Sequence changes in a nanobody against a cyanobacterial RES domain-containing protein

The target is a RES domain-containing protein from Cyanobacteriota, or possibly one domain of it.

Target sequence: MGTAFSNPRLLRFSDHGAPYRGHWVIYAASQADGYAACHEVCEHGHSLQVVEQRQLPNALEARRFSTHLILHGWTPDEVHSDQGYSLLGA

Starting nanobody, with each chain numbered sequentially as shown: EVQLVESGGGTVQPGGSLRLSCEVSGTFFRILLAGWDRQAPGKQRELVATIYSNGFTLYADSVKGRFAISRDKDKNTVYLEMNNLKPEDTAVYYCDVVIYDRSLGKYEESWGQGTQVTVSS

In silico complex, binder last:
């Protein structure tokens, strides 16, 4: 659950108008060229769940999916202290 | 809505360098994703580079290590620094952005009209 990809997280997208929808996260694929995108949701007090995922075989598909996410209200998170990738205390 | 103007193209010798600029103009907008594509005569348009608002970048394999995408948030300008240019880099380069337009409350994608880069052998 939420650990199918142990590679570094490259991008995280949030829907700030609807935080309960969780995040989309793009990872480098562990066994192939390209990327994977995971829709991750965290219920209160529970572990992160991957509710959907996609393979993105190259940088072009990663950009196309990122554009799709943005056009549907998902914005790339800024990398700063209040984003909290580690989920410490979650 | 926004308008995009690419500049900085030109003719250089192999091994040379150019810096492309893409100025994005409009009112009350924020760039969330920007990129450069290119198209050589008789070829399909291909991705060159992408930069996200968080600073993460993606590159086509053919340009990794030679090209660098960046942006200036204060000027709403996207740059492509091209080094060690090769004849196969000859193409029209197009800027692409995905923005949030605060006046309309909408996300939009926009493209420029392109700037020519020629690397003469």
């Amino acid at each position: 659950m939420g650990t199918a990809f142990s590679n570094p997280r490259l991008l995280r997208f949030s829907d700030h108008g609807a935080p309960y929808r969780g995040h989309w996260v793009i990872y480098a694929a562990s066994q192939a060229d390209g990327y994977a995108a995971c829709h991750e949701v965290c219920e209160h007090g529970h572990s992160l769940q991957v509710v959907e995922q996609r393979q993105l075989p190259n940088a072009l598909e990663a950009r196309r999916f990122s554009t799709h996410l943005i056009l549907h209200g998902w914005t790339p998170d800024e990398v700063h202290s209040d984003q909290g990738y580690s989920l410490l205390g979650a | 809505e926004v308008q995009l103007v690419e500049s900085g193209g030109g003719t250089v010798q192999p091994g040379g360098s150019l810096r492309l600029s893409c100025e994005v103009s409009g009112t009350f907008f924020r760039i969330l994703l920007a990129g450069w594509d290119r198209q050589a005569p008789g070829k399909q348009r291909e991705l060159v580079a992408t930069i996200y608002s968080n600073g993460f970048t993606l590159y086509a394999d053919s340009v990794k290590g030679r090209f660098a995408i960046s942006r200036d948030k204060d000027k709403n300008t996207v740059y492509l620094e091209m080094n060690n240019l090769k004849p196969e880099d000859t193409a029209v380069y197009y800027c692409d952005v995905v923005i949030y337009d605060r006046s309309l409350g909408k996300y939009e994608e926009s493209w420029g009209q392109g700037t020519q880069v020629t690397v003469s052998s």

All structures and effects on binding are computed rather than measured, and reflect how a prediction model judges each interface.

The first change, S53→G in the binder's CDR2, is flagged as possibly neutral for predicted affinity. The serine only grazes target P76 and E78, and the glycine still grazes E78, so little is given up with the side chain. Neighboring binder N54 gains a hydrogen bond to the backbone of target L10, without evident benefit. The starting design is kept.

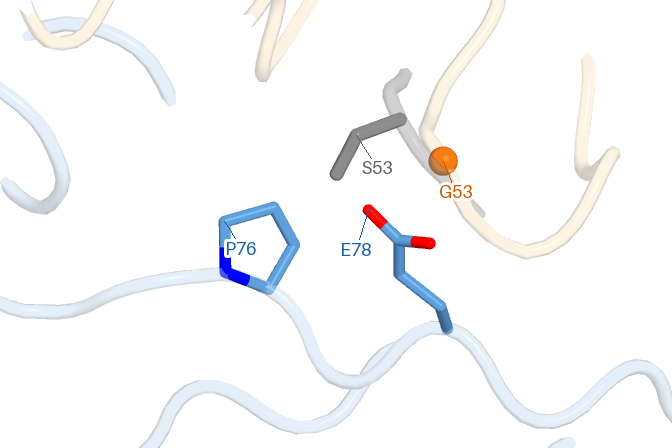
S53→G beside target P76 and E78, with the old side chain in gray, the new one in orange and target residues in blue. Only one of the repeated predictions is pictured each time, with dashes for its possible hydrogen bonds; the description keeps to bonds found in a majority of the models.

The F56→L variant is predicted to bind the target better. In CDR2, the phenylalanine lies against the target strand residues L10 and L11, whereas the leucine meets only L11. Binder Y52 trades its packing and hydrogen bond with target S66 for a hydrogen bond to the backbone of target R63, and binder A49 loses its backbone bond to R63. Binder N54 and Y107 gain hydrogen bonds to the target's L10 backbone and T75, respectively. The smaller hydrophobic side chain may let the loop settle more favorably. This becomes the best design so far.

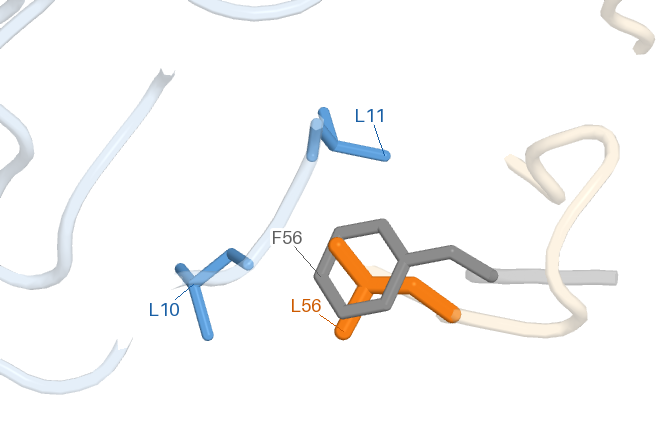
F56→L with target L10 and L11.

Following L58→Y, the binder is modelled to bind far more weakly. Both side chains at this CDR2 position rest on target Y35, and binder A49 regains its backbone hydrogen bond to target R63, so the contacts do not explain the loss. A rigid, larger ring may simply fit less well than leucine. L58 is retained.

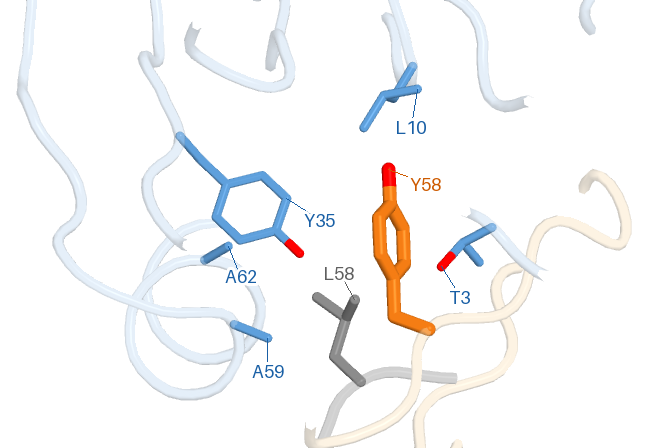
L58→Y among target L10, Y35, A59 and A62.

With Y59→G, the binder is expected to bind about as tightly as before. This CDR2 tyrosine only brushes target A59, and the glycine is similarly marginal to target A59 and L88. The ring appears to contribute little to the interface, and the change is not carried forward.

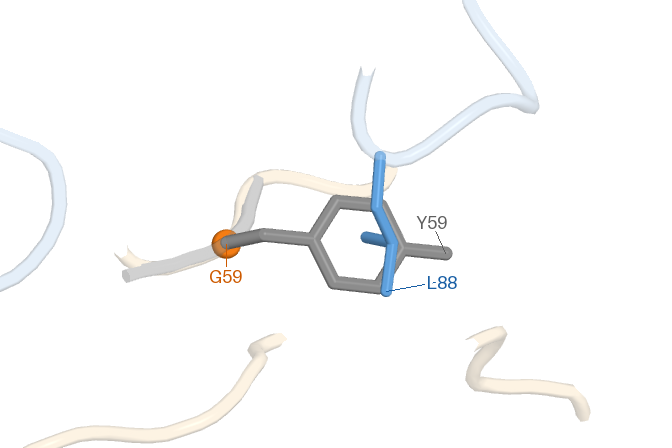
Y59→G near target L88.

The computed outcome of N54→E is a much less stable complex. In CDR2, the asparagine forms a hydrogen bond with the backbone of target L10. The glutamate instead leans on target L11, while binder Y52 regains contact with target S66. An amide can donate a hydrogen bond and a carboxylate cannot, so the lost bond, the added charge or both may be responsible. N54 stays.

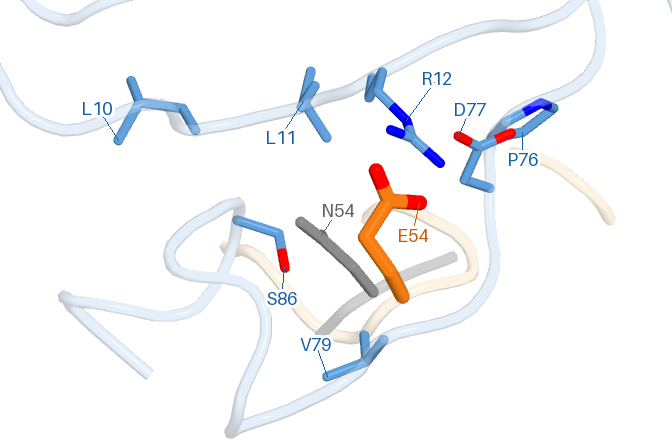
N54→E with target L10, L11, R12, P76 and D77.

Y52→F/N54→K/Y59→W, all in CDR2, is flagged as a possible large loss of predicted affinity. Lacking the hydroxyl, F52 sits against target L11 and S66 but no longer bonds to the backbone of target R63. K54 gives up the bond to target L10 and finds no lasting partner, while W59 remains peripheral. Binder R30 also loses a salt bridge to target E78. The missing polar contacts plausibly matter, though no single change can be blamed, and the design is set aside.

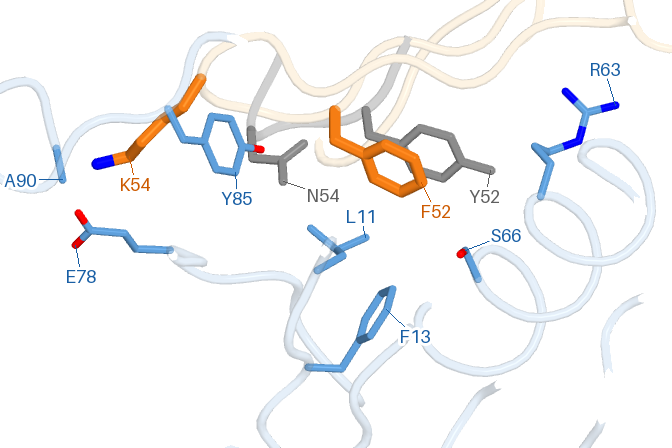
N54→K and Y52→F with target L11, R63, S66 and E78.

The G35→E/N54→W/V98→T variant is predicted to bind far worse. Beforehand, G35 in CDR1 lightly touches target R63, N54 bonds to the target L10 backbone, and V98 in CDR3 covers T67 and I70 on the target helix. The variant cannot be placed reliably on the target, so its contacts are unknown. Added bulk at binder positions 35 and 54, or added polarity at 98, could each contribute. The F56→L design remains the best so far.

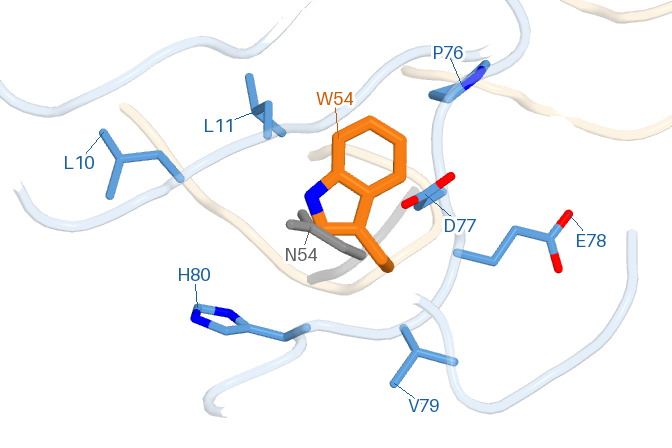
N54→W, with the variant laid onto the earlier design's pose, near target L10, L11 and P76 through H80.

Following L58→Y/D96→N/Y107→F, modelled binding is much weaker. Y58 contacts target A59 as well as Y35. In CDR3, neutral N96 cannot keep the aspartate's salt bridge to target R63, and F107 stays on target I70, L71 and G73 but meets T75 without a hydrogen bond. Binder T50 loses its bond to target R63, and binder L33 leaves target S66. Because L58→Y alone is already very unfavorable, the cost of the other two changes is unclear. None is kept.

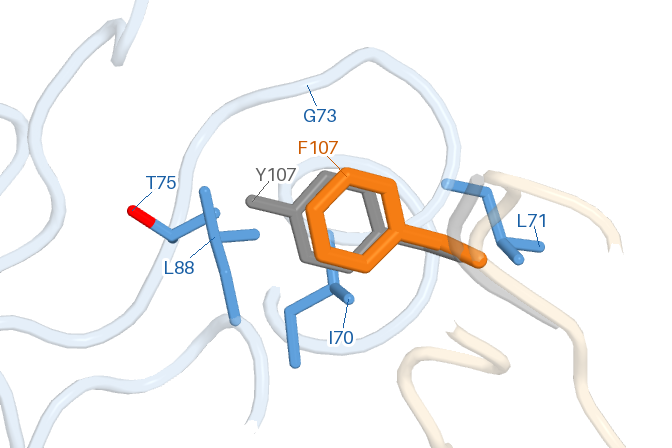
Y107→F, with the old binder laid onto the new pose, beside target I70, L71, G73 and T75.

With L32→V/S53→R/N54→V, the binder is expected to bind far less tightly. The shorter V32 in CDR1 keeps target P76 but loses I70. R53 forms a salt bridge with target E78 in place of the serine's contact with P76 and hydrogen bond to the D77 backbone. V54 rests on target E78 and drops the bond to L10. Among other rearrangements, binder Y52 and D96 lose their polar links to target R63. The new salt bridge apparently does not repay these losses, and the design is not adopted.

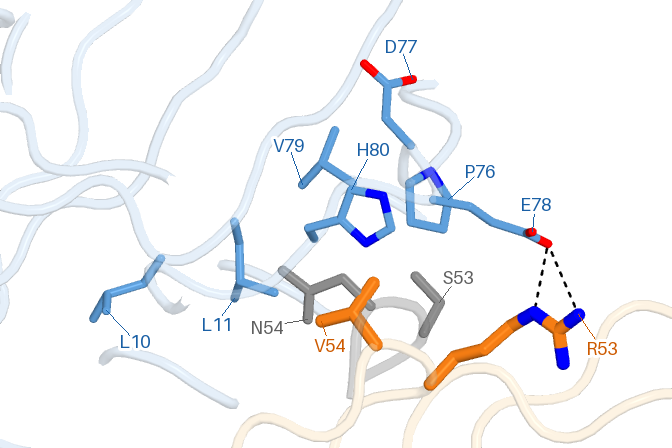
N54→V and S53→R with target L10, L11, P76, D77 and E78.

The computed outcome of S53→N/Y107→S/E108→M is a more stable complex. N53 stays against target P76 and E78 without the bond to the D77 backbone. In CDR3, S107 retains only target I70 from the tyrosine's broader footprint, and M108, like the glutamate, just grazes target L71. Binder L58 gains contact with target A59. These mostly reduced contacts do not readily explain the gain, although removing a charge near hydrophobic L71 might help. This becomes the best design so far, and all three changes join F56→L.

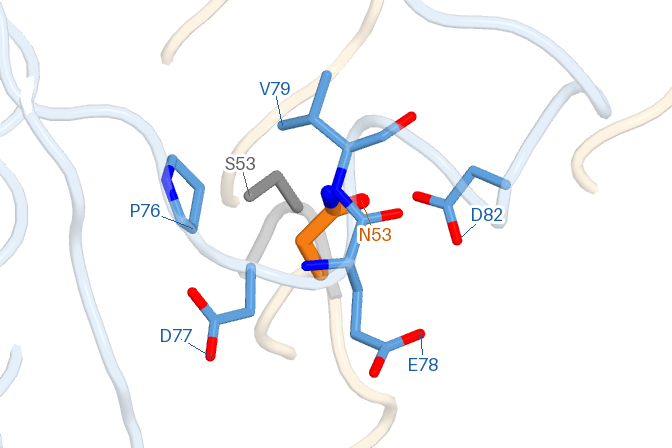
S53→N beside target P76, D77, E78 and V79.

N54→G/L56→V/D96→F is flagged as a possible loss of predicted affinity. G54 makes a backbone hydrogen bond to target H80 instead of the asparagine's contacts with L10 and E78, and V56 still meets target L11. F96 lies against target R63 but cannot pair with its charge. Binder W36, T50 and Y52 also lose their hydrogen bonds to that arginine, which suggests that disruption around it is part of the cost. The changes are discarded.

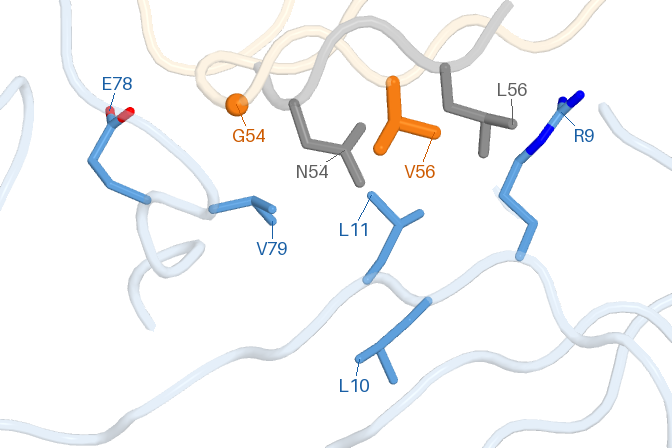
N54→G and L56→V with target R9, L10, L11 and E78.

The L58→Q/D96→W/S107→F variant is predicted to bind much worse. Q58 keeps target A59 and exchanges packing on Y35 for a hydrogen bond, while F107 spreads over target I70, L71 and G73. W96 replaces the salt bridge to target R63 with packing, and binder W36 and T50 again lose their bonds to it. Extra aromatic surface seems a poor substitute for those polar contacts, though the changes are not separated here. The best design so far stands.

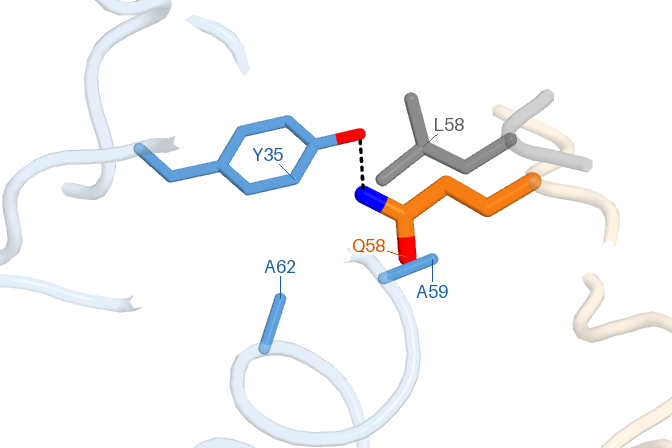
L58→Q with target Y35, A59 and A62.

Following L33→I, the binder is modelled to bind about as strongly as before. This CDR1 side chain keeps target I70 and shifts its other contact along the helix from R63 to S66, so either hydrophobic isomer seems to serve. The backbone bond from binder W36 to target R63 disappears, suggesting that this bond alone is dispensable. L33 is retained.

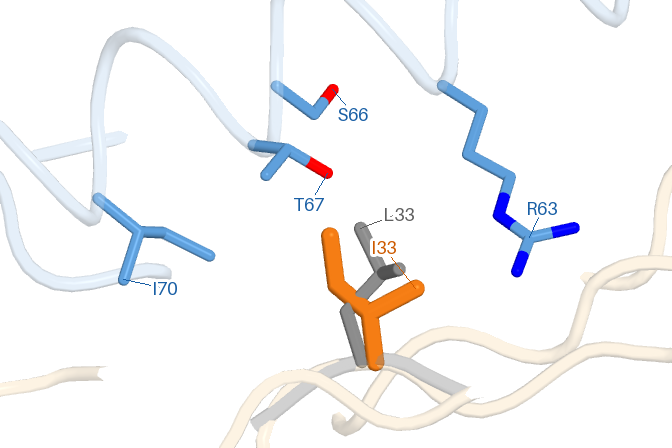
L33→I beside target R63, S66, T67 and I70.

With L58→Y, now made on the updated design, the binder is expected to bind less tightly. Leucine contacts both target Y35 and A59, whereas tyrosine keeps only A59. Binder W36 and Y52 lose their hydrogen bonds to target R63, while binder E109 gains contact with target T67. A loss in both backgrounds supports the inference that this site suits leucine better than the larger ring. The change is dropped.

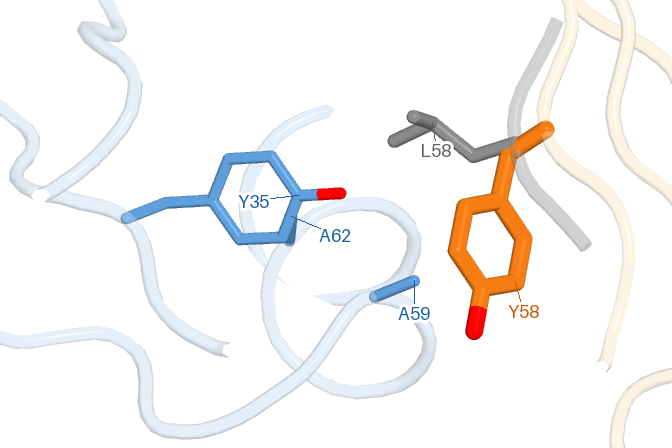
L58→Y with target Y35, A59 and A62.

The computed outcome of N53→S is a complex of about the same stability. The restored serine keeps target P76, gives up E78 and recovers the hydrogen bond to the D77 backbone. Either small polar residue appears adequate, which suggests that the earlier gain owes more to Y107→S, E108→M or both. N53 stays in place.

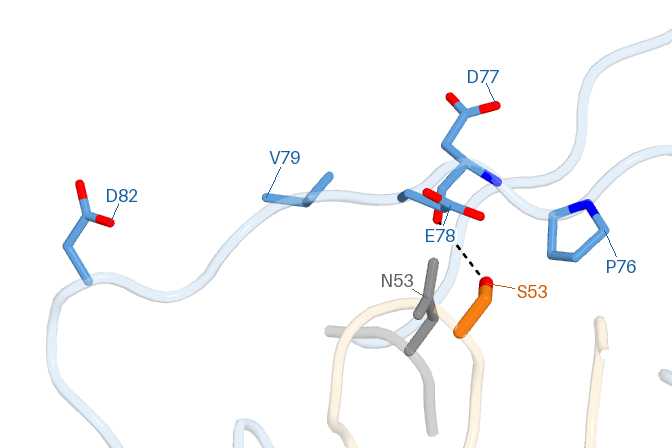
N53→S beside target P76, D77, E78 and V79.

Y52→M/N53→D/L56→V is flagged as a possible steep fall in predicted affinity. M52 and V56 both keep target L11, but methionine loses the bond to the target R63 backbone. D53 no longer holds target P76 or E78, perhaps because the acidic D77 and E78 repel it. The whole binder shifts: its L58 moves from target A59 to A62 and R63, its N54 leaves target E78, and its W36 loses the bond to R63. The individual effects are unresolved, and none of the changes is kept.

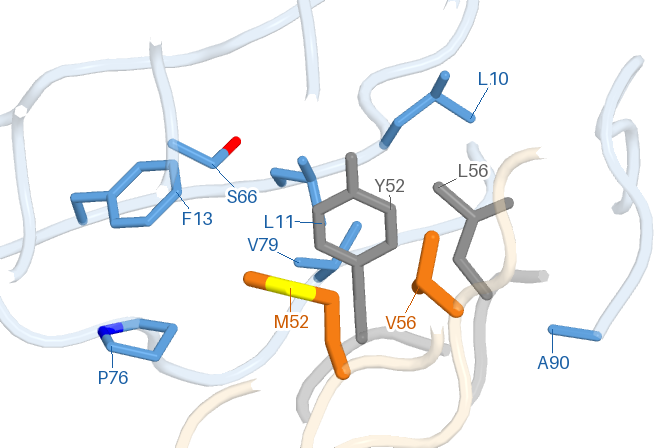
Y52→M and L56→V with target L10, L11, F13 and S66.

The F28→N/V98→L/S107→Y variant is predicted to bind far worse. Position 28 in CDR1 has no persistent target contact in either form. L98 adds target L71 to T67 and I70, and Y107 keeps I70 while bonding to target T75, but binder L58 loses target A59. These contacts do not account for so large a loss. Crowding of CDR3 against the helix or altered support within CDR1 is possible. The design is set aside.

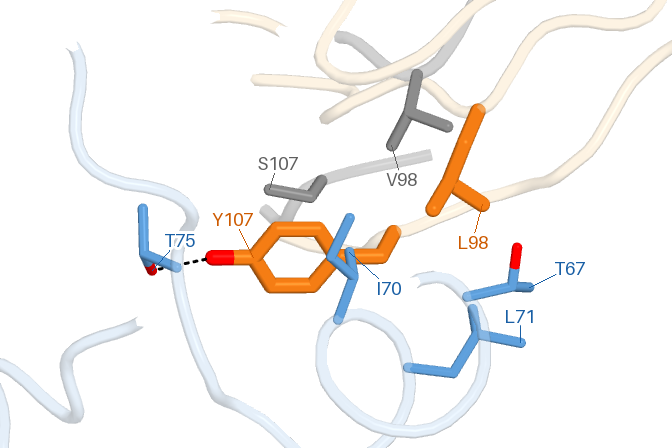
V98→L and S107→Y with target T67, I70, L71 and T75.

Following Y100→D, modelled binding is about as strong as before. Neither residue at this CDR3 position engages the target consistently, which probably explains why so different a side chain is tolerated. Y100 is retained.

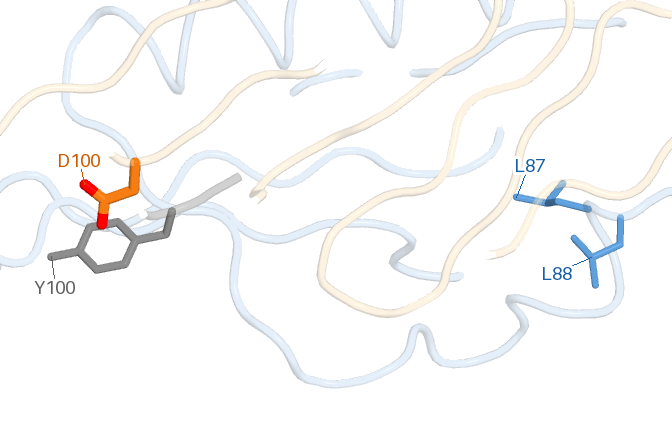
Y100→D with target L87 and L88.

The best design overall carries S53→N/F56→L/Y107→S/E108→M. It is predicted to bind far better than the starting nanobody, and its interface is modelled with confidence.

Final sequence: EVQLVESGGGTVQPGGSLRLSCEVSGTFFRILLAGWDRQAPGKQRELVATIYNNGLTLYADSVKGRFAISRDKDKNTVYLEMNNLKPEDTAVYYCDVVIYDRSLGKSMESWGQGTQVTVSS

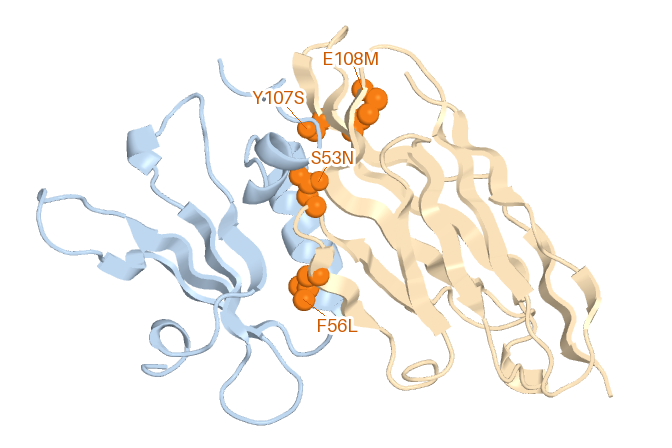
The final complex, with the target in pale blue, the binder in pale orange and side chains that differ from the start as orange spheres.

The predictions favor a binder that surrounds target R63 with acidic and hydrogen-bonding partners. Binder D37 and D96 supply salt bridges, T50 and the W36 backbone add hydrogen bonds, and Y52 bonds to the arginine's backbone. Around this polar center, they favor moderately sized aliphatic side chains: binder L32, L33 and V98 around target I70, framework L47 on target A59, L60 and R63, L56 on target L11, and L58 on target Y35 and A59. Isoleucine also serves at binder position 33. In CDR2, asparagine is preferred at 54, where it bonds to the target L10 backbone, and either serine or asparagine suits 53. In CDR3, serine at 107 and methionine at 108 are favored as a pair, while the peripheral positions 59 and 100 each tolerate a drastic substitution.

The clearest things to avoid in the binder are tyrosine at 58, glutamate at 54 and a return to phenylalanine at 56, each supported by a single-change comparison. Designs that replace Y52, D96 or V98, or put a charge at 53, also fare poorly, although that evidence comes only from combined changes. Overall, the predictions favor compact side chains and preserved polar contacts at target R63 and L10 over added bulk.